# Substitutions in a minibinder against a bacterial four-helix bundle protein

Target, a bacterial four-helix bundle protein: MQDYHQLDIWNRAMDYAVAVYEFVASLPEQEKYNLASQLRRAVTSAPLNIAEGCGAASNTEFGRFLGYAYRSLKEVVTALELCERLYRSLPPDRMHSLINEGNQISKMTYGLMQKVDPGDHLR

Starting minibinder, 91 residues: GKMPVDQIVKLAEHQFPDFKKTGITKDFLKELEKEIDKIKDPEKKVKAILNAKLIQEAKKKMESQEFKALAIHIIFGLGADPKIGFKLLAQ

Co-folded model of the target and the binder:
Amino acid sequence: MQDYHQLDIWNRAMDYAVAVYEFVASLPEQEKYNLASQLRRAVTSAPLNIAEGCGAASNTEFGRFLGYAYRSLKEVVTALELCERLYRSLPPDRMHSLINEGNQISKMTYGLMQKVDPGDHLR
Amino acid sequence: GKMPVDQIVKLAEHQFPDFKKTGITKDFLKELEKEIDKIKDPEKKVKAILNAKLIQEAKKKMESQEFKALAIHIIFGLGADPKIGFKLLAQ
């Protein structure tokens, strides 16, 4: 049976990437080539790696791509936490929502990684 | 999301070490912007960006994941829908 979670994490990662792209437009000008650039690069990497992993020939390779997505999501969360500390005028509810969603997607991605670790076949 | 074309280029030069190898310039993106502004259908607009000559050539000159990230950057910067971009690049 196909693991439905891999479709959910991909769709959520896509929506999340759009939300983060929209968020970084609100950062101060000095972050244009710094945190905004880092956030755009890292958050884009997540859904692209999940998608590439779905096409992988083996569970080991699938797990590798999920690992890349997981690390990119943790990078996004960390960068958002830094934005929150640096810019106290950012709306707290928006920051908490973005950080929480990144953590949720990363948790789901890690869970799928554990399921597809070497020796397992996607059900 | 739409941003000035020179900002798209400047950010791309910063974010993507291999961007200069692509030959993508402000003038190329200005012409592409004019072409896609005539397109109403969001999916056709994204496809026009992805099928543009220098975008297709950039695919050959960059690592696959870096190319896809550049493509999303350009799609977003030109005011097209990045979610459609993610779907098309996943295929």

The site is mostly helical. On the target, Trp10, Met14, Ala17, Val18, Tyr21, Thr44, Pro47 and Leu48 offer a largely nonpolar surface, accompanied by acidic Asp15, Glu22 and Glu52. A more basic stretch includes Lys32, the loop residue Tyr33, Ser37, Arg40 and Arg41. The binder meets the site with its helices 1, 6 and 7.

All structures here are predicted, and every binding outcome is computed from them rather than measured. Each candidate is made from the best design so far, called the parent, and compared with it.

## 1. K10I and K68I

Binder Lys10 lies against target Tyr33, and binder Lys68 against target Leu48. What happens when both become isoleucine?

Prediction: The candidate is predicted to bind much more weakly, and it cannot be placed reliably on the target. Short, branched isoleucine may lack lysine's reach, or the lost charges may matter. The effects of the two substitutions cannot be separated.

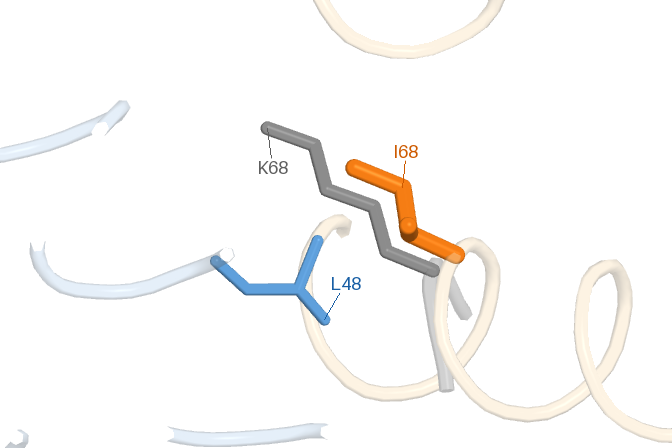
K68I beside target Leu48, with the old side chain in gray, the new one in orange and the target in blue. Throughout, dashed lines are the polar contacts of just the one model drawn; the discussion ignores those that don't recur across predictions.

## 2. F76M

Phe76, in binder helix 6, rests on target Tyr21. How does methionine fare there?

Prediction: F76M is predicted to impair binding. Methionine keeps the contact with target Tyr21 and also reaches Val18, but a flexible chain probably replaces ring-against-ring packing imperfectly.

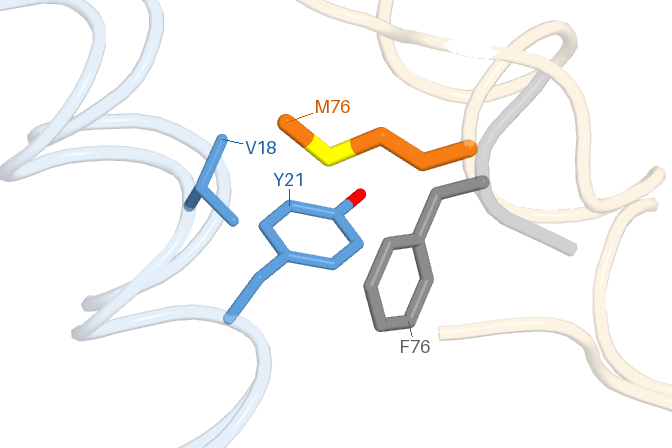
F76M with target Val18 and Tyr21.

## 3. L11E

Leu11, in binder helix 1, sits against target Lys32 and Tyr33. What does glutamate do in its place?

Prediction: Binding is predicted to be essentially unchanged, and the parent stays. Glu11 contacts target Ser37 and forms a salt bridge with Arg40. Meanwhile, binder Gln15 loses its hydrogen bond to that arginine, and binder Lys87 leaves target Trp10. The gains and losses may cancel.

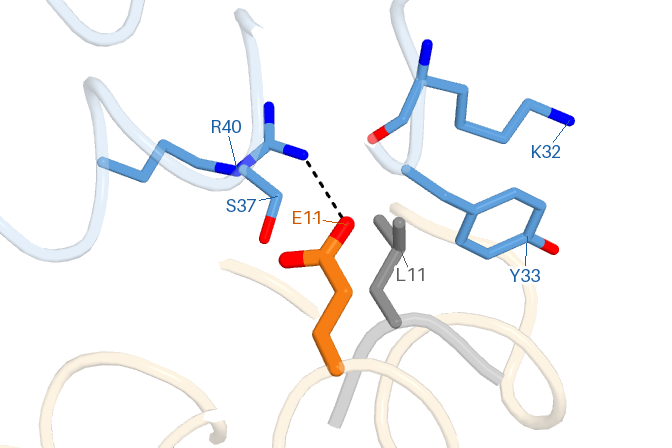
L11E with target Lys32, Tyr33, Ser37 and Arg40.

## 4. I72S

Ile72, in binder helix 6, presses against target Thr44. What follows from changing it to serine?

Prediction: This substitution is predicted to impair binding severely, leaving no trustworthy arrangement of the complex. Small, polar serine probably fails to fill the space that isoleucine occupies over the target helix.

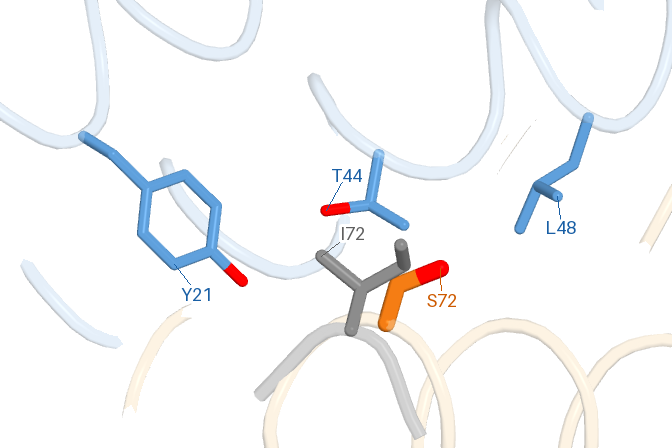
I72S with target Tyr21, Thr44 and Leu48.

## 5. Q15N

Gln15, in binder helix 1, contacts target Ser37 and hydrogen-bonds to Arg40. What if it becomes asparagine?

Prediction: The design is predicted to bind far more weakly, and its position on the target becomes uncertain. Asparagine carries the same amide on a chain one carbon shorter, which suggests that reaching target Arg40 matters.

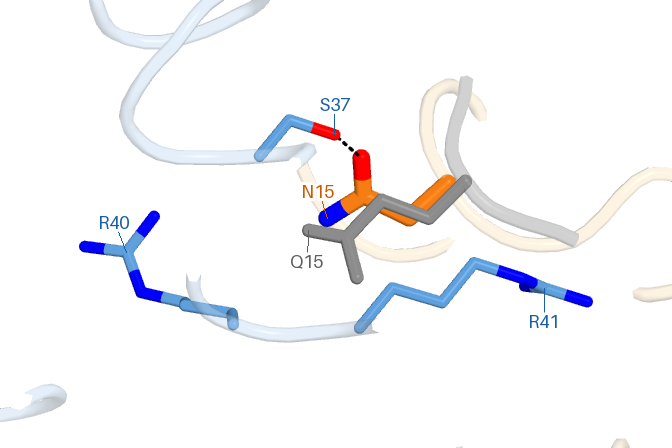
Q15N with target Ser37, Arg40 and Arg41.

## 6. K10W

Binder Lys10 lies along target Tyr33. How does tryptophan compare?

Prediction: K10W is predicted to impair binding greatly, with no dependable bound structure to inspect. The large ring may not fit beside the target loop. Both candidates that replace Lys10 fare poorly, consistent with a preference for its flexibility or charge.

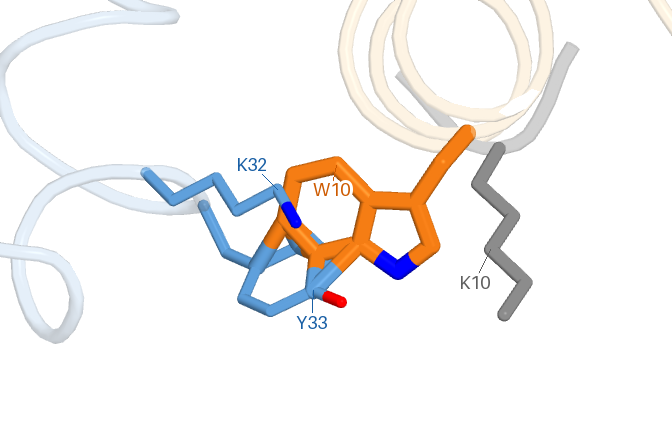
K10W with target Lys32 and Tyr33.

## 7. Q7S

Gln7, in binder helix 1, only grazes target Lys32. What is the effect of serine?

Prediction: The candidate is predicted to bind about as tightly as the parent, which is retained. Ser7 hydrogen-bonds to target Lys32, but such a bond at the edge of an interface may offer little over a bond to water.

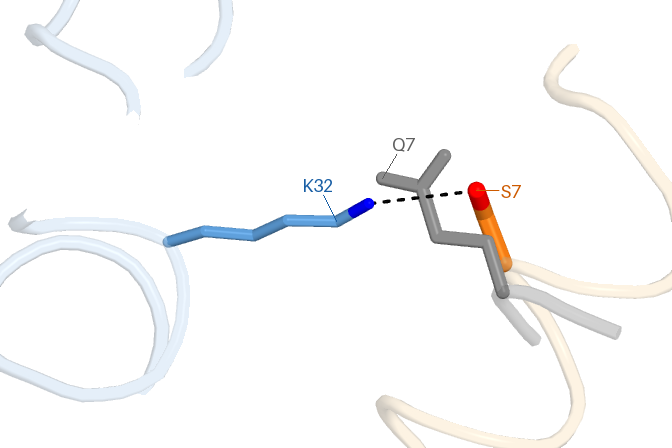
Q7S with target Lys32.

## 8. A69K

Ala69, in binder helix 6, makes only glancing contact with target Thr44 and Leu48. What happens with lysine?

Prediction: The candidate is predicted to bind more tightly and becomes the parent. Lys69 lies across target Thr44, Ser45 and Leu48 and hydrogen-bonds to Ser45, while binder Glu66 gains a salt bridge with target Arg41. These additions apparently outweigh placing lysine's positive charge near that arginine.

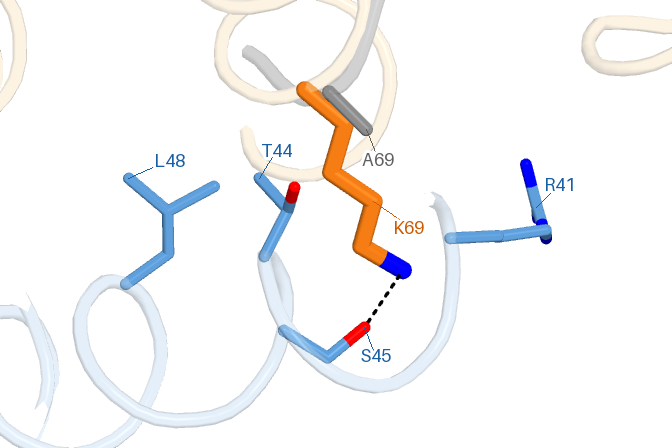
A69K with target Arg41, Thr44, Ser45 and Leu48.

## 9. Q15E

Binder Gln15 now contacts target Ser37 and Arg40, with a hydrogen bond to Arg40 and a backbone hydrogen bond to Arg41. How does glutamate compare?

Prediction: Q15E is predicted to improve binding greatly and is carried forward. Glu15 forms a salt bridge with target Arg40, hydrogen-bonds to Ser37 and rests against Arg41, keeping the backbone bond. Glutamate likely suits this spot because, unlike asparagine, it preserves glutamine's length, and its charge complements the arginines.

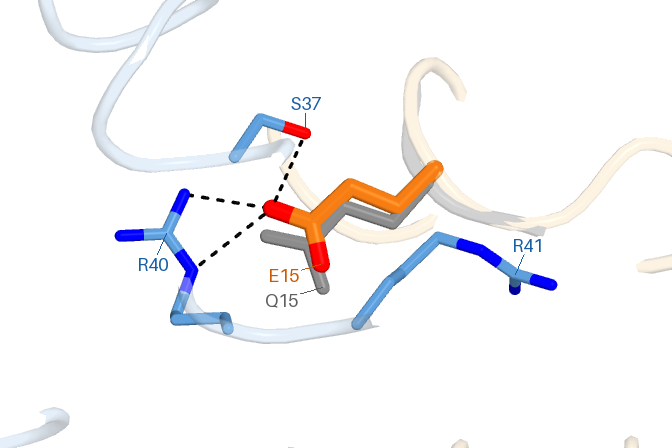
Q15E with target Ser37, Arg40 and Arg41.

## 10. E15L and F16V

Binder Glu15 pairs with target Arg40 and bonds to Ser37 and Arg41, while Phe16, in the adjoining binder loop, brushes Arg41. What if they become leucine and valine?

Prediction: Together, the substitutions are predicted to impair binding sharply. Leu15 touches both target arginines without the salt bridge or hydrogen bonds, and Val16 makes no lasting contact. Losing the polar interactions is a plausible cause, though F16V may contribute.

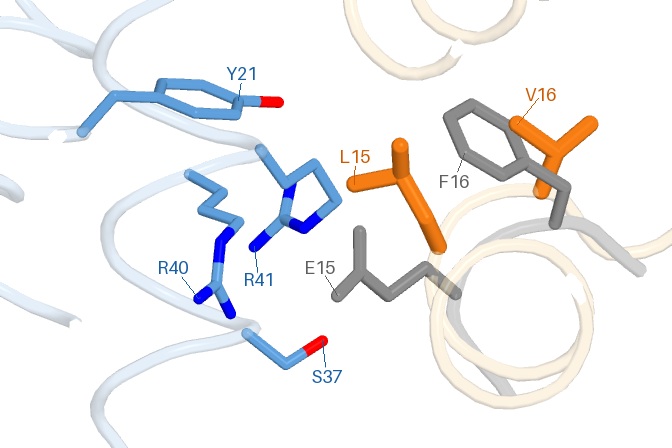
E15L and F16V with target Tyr21, Ser37, Arg40 and Arg41.

## 11. L88I

Leu88, in binder helix 7, has no persistent contact with the target. What does isoleucine do there?

Prediction: Predicted binding stays about the same, and the substitution is not kept. Ile88 does not engage the target either, so this conservative exchange probably leaves the interface undisturbed.

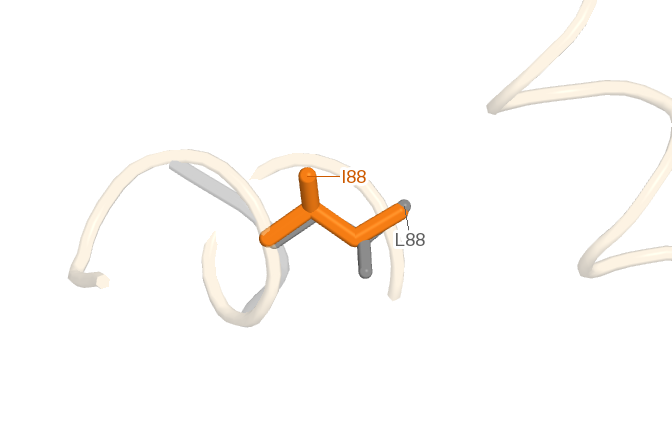
L88I, with no target residue near enough to be drawn.

## 12. L11E and H73F

Binder Leu11 now contacts target Lys32, Tyr33 and Arg40, and His73, in binder helix 6, skims target Tyr21. What comes of placing glutamate at 11 and phenylalanine at 73?

Prediction: This pair is predicted to improve binding, and both substitutions enter the parent. Glu11 stays against target Lys32 and Tyr33 and forms a salt bridge with Arg40, while Phe73 meets target Tyr21 and Arg40. Binder Glu15 also gains packing against Arg40, and binder Ile72 against Tyr21.

The target arginine now has acids for its charge and a ring to lean on, which may explain the gain. L11E alone is neutral in candidate 3, hinting at a role for Phe73, but that parent differs, so the credit cannot be assigned.

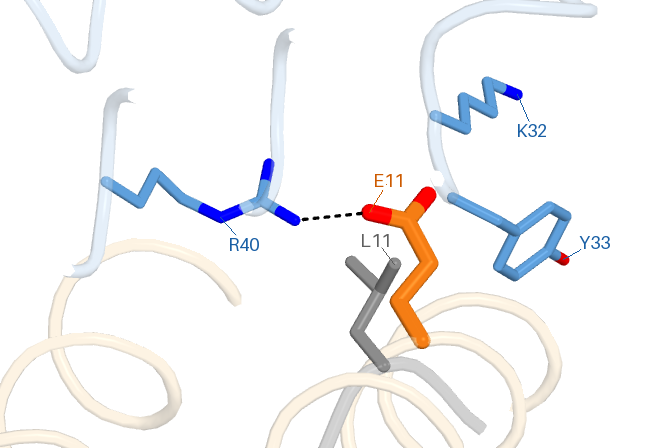
L11E with target Lys32, Tyr33 and Arg40.

## 13. Q65A

Gln65, in binder helix 6, hydrogen-bonds to target Asn49 and Glu52. How does alanine fare?

Prediction: With Q65A, the design is predicted to bind more weakly. Ala65 has no stable hold on the target. Binder Ile72 picks up contact with target Thr44, but this seems insufficient to replace the amide's hydrogen bonds.

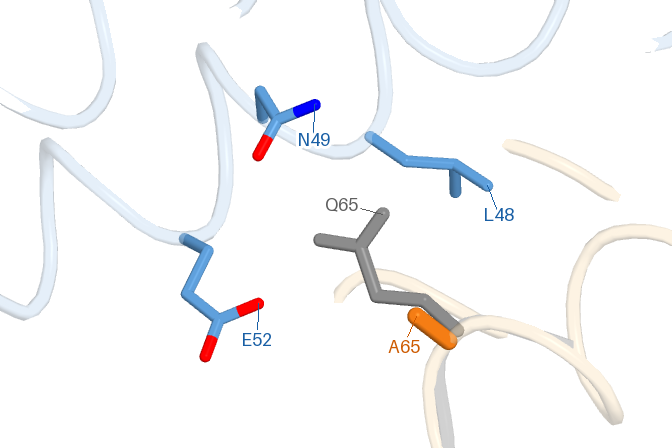
Q65A with target Leu48, Asn49 and Glu52.

## 14. F76T

Binder Phe76 now lies against target Tyr21 and Glu22. What happens with threonine?

Prediction: The candidate is predicted to bind much more weakly. Thr76 touches target Tyr21 but not Glu22, while binder Lys83 gains contact with target Val18. Alongside the methionine result, this suggests that position 76 benefits from a broad aromatic face.

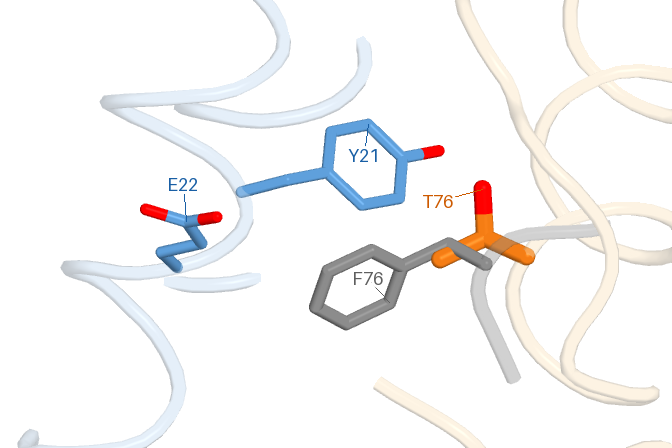
F76T with target Tyr21 and Glu22.

## 15. F86M

Phe86, in binder helix 7, nestles among target Met14, Ala17, Thr44, Pro47 and Leu48. What is the effect of methionine?

Prediction: F86M is predicted to impair binding heavily. Met86 retains only target Met14 and Ala17, and binder Glu15 loses its packing against target Arg40. The ring probably spans this nonpolar patch in a way that a slender chain cannot.

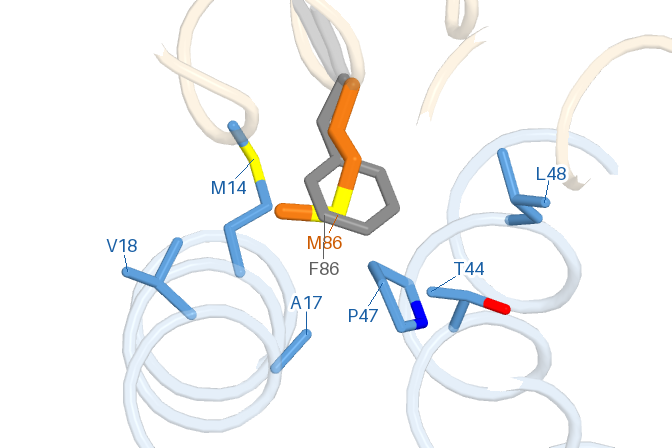
F86M with target Met14, Ala17, Val18, Thr44, Pro47 and Leu48.

## 16. F16R and Q91A

Binder Phe16 lightly touches target Arg41, and the binder's terminal Gln91 just reaches target Tyr4. What if they become arginine and alanine?

Prediction: The resulting design is predicted to bind far more weakly. Arg16 puts positive charge near target Arg41, and Ala91 makes no consistent contact. Binder Glu11 and Glu15 gain contacts with target Ser37, but Glu11 leaves Lys32 and Glu15 loses its packing and salt bridge with Arg40. Repulsion may unsettle this region, although neither substitution is tested alone.

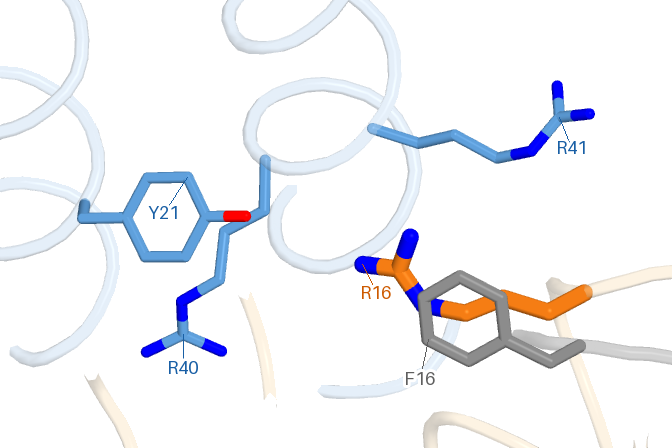
F16R with target Tyr21, Arg40 and Arg41.

## 17. K47E and K83E

Lys47, in binder helix 4, has no regular target partner. Lys83, in helix 7, contacts target Met14 and forms a salt bridge with Asp15. What follows when both become glutamate?

Prediction: The double reversal is predicted to impair binding severely. Glu47 remains unengaged, while Glu83 faces the like charge of target Asp15. Packing is also lost between binder Glu15 and target Arg40, and between binder Lys87 and target Trp10. Repulsion at Asp15 is a likely reason, but an effect of K47E cannot be excluded.

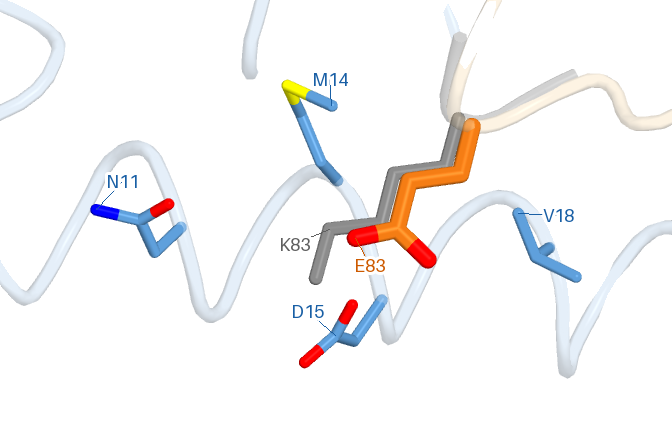
K83E with target Asn11, Met14, Asp15 and Val18.

## 18. F73I

Binder Phe73 rests on target Tyr21 and Arg40. How does isoleucine compare?

Prediction: This candidate is predicted to bind much more weakly. Ile73 keeps target Tyr21 but misses Arg40, and binder Glu15 loses its packing and salt bridge with that arginine. Binder Glu11 leaves target Lys32, both glutamates pick up target Ser37, and binder Met3 reaches Arg40. The ring may help hold the arginine where Glu15 can pair with it.

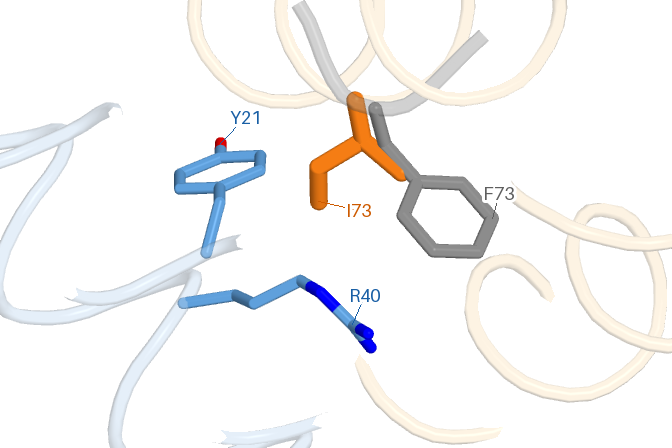
F73I with target Tyr21 and Arg40.

## Which design comes out best?

Candidate 12, carrying L11E, Q15E, A69K and H73F, is the best overall. It is predicted to bind far more tightly than the starting design, and its interface is modelled with confidence.

Final sequence: GKMPVDQIVKEAEHEFPDFKKTGITKDFLKELEKEIDKIKDPEKKVKAILNAKLIQEAKKKMESQEFKKLAIFIIFGLGADPKIGFKLLAQ

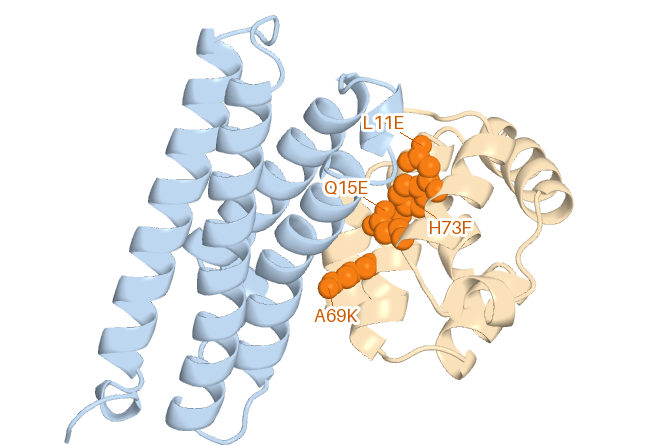
The whole final complex, with the target in pale blue, the binder in pale orange and the side chains that differ from the start as orange spheres.

## What does this target want from a binder?

Around target Arg40 and Arg41, the predictions favor acidic side chains with enough reach. Glutamate at binder position 15 has the clearest support. Binder Glu11 and Glu66 also form salt bridges here, though their separate benefit is unproven.

On the nonpolar surface, they favor phenylalanine: at binder position 73 against target Tyr21 and Arg40, at 76 against Tyr21 and Glu22, and at 86 among Met14, Ala17, Thr44, Pro47 and Leu48. Binder position 72 appears to need nonpolar bulk such as isoleucine.

Long polar side chains complete the modelled interface. Binder Lys69 reaches target Ser45, binder Gln65 bonds to target Asn49 and Glu52, and binder Lys83 pairs with target Asp15.

The predictions argue against replacing the binder's interface phenylalanines with nonaromatic side chains, shortening residues 15, 65 or 72, or putting tryptophan at 10. Less certainly, because the evidence comes from paired substitutions, they disfavor leucine at 15, a positive charge at 16 and a negative charge at 83.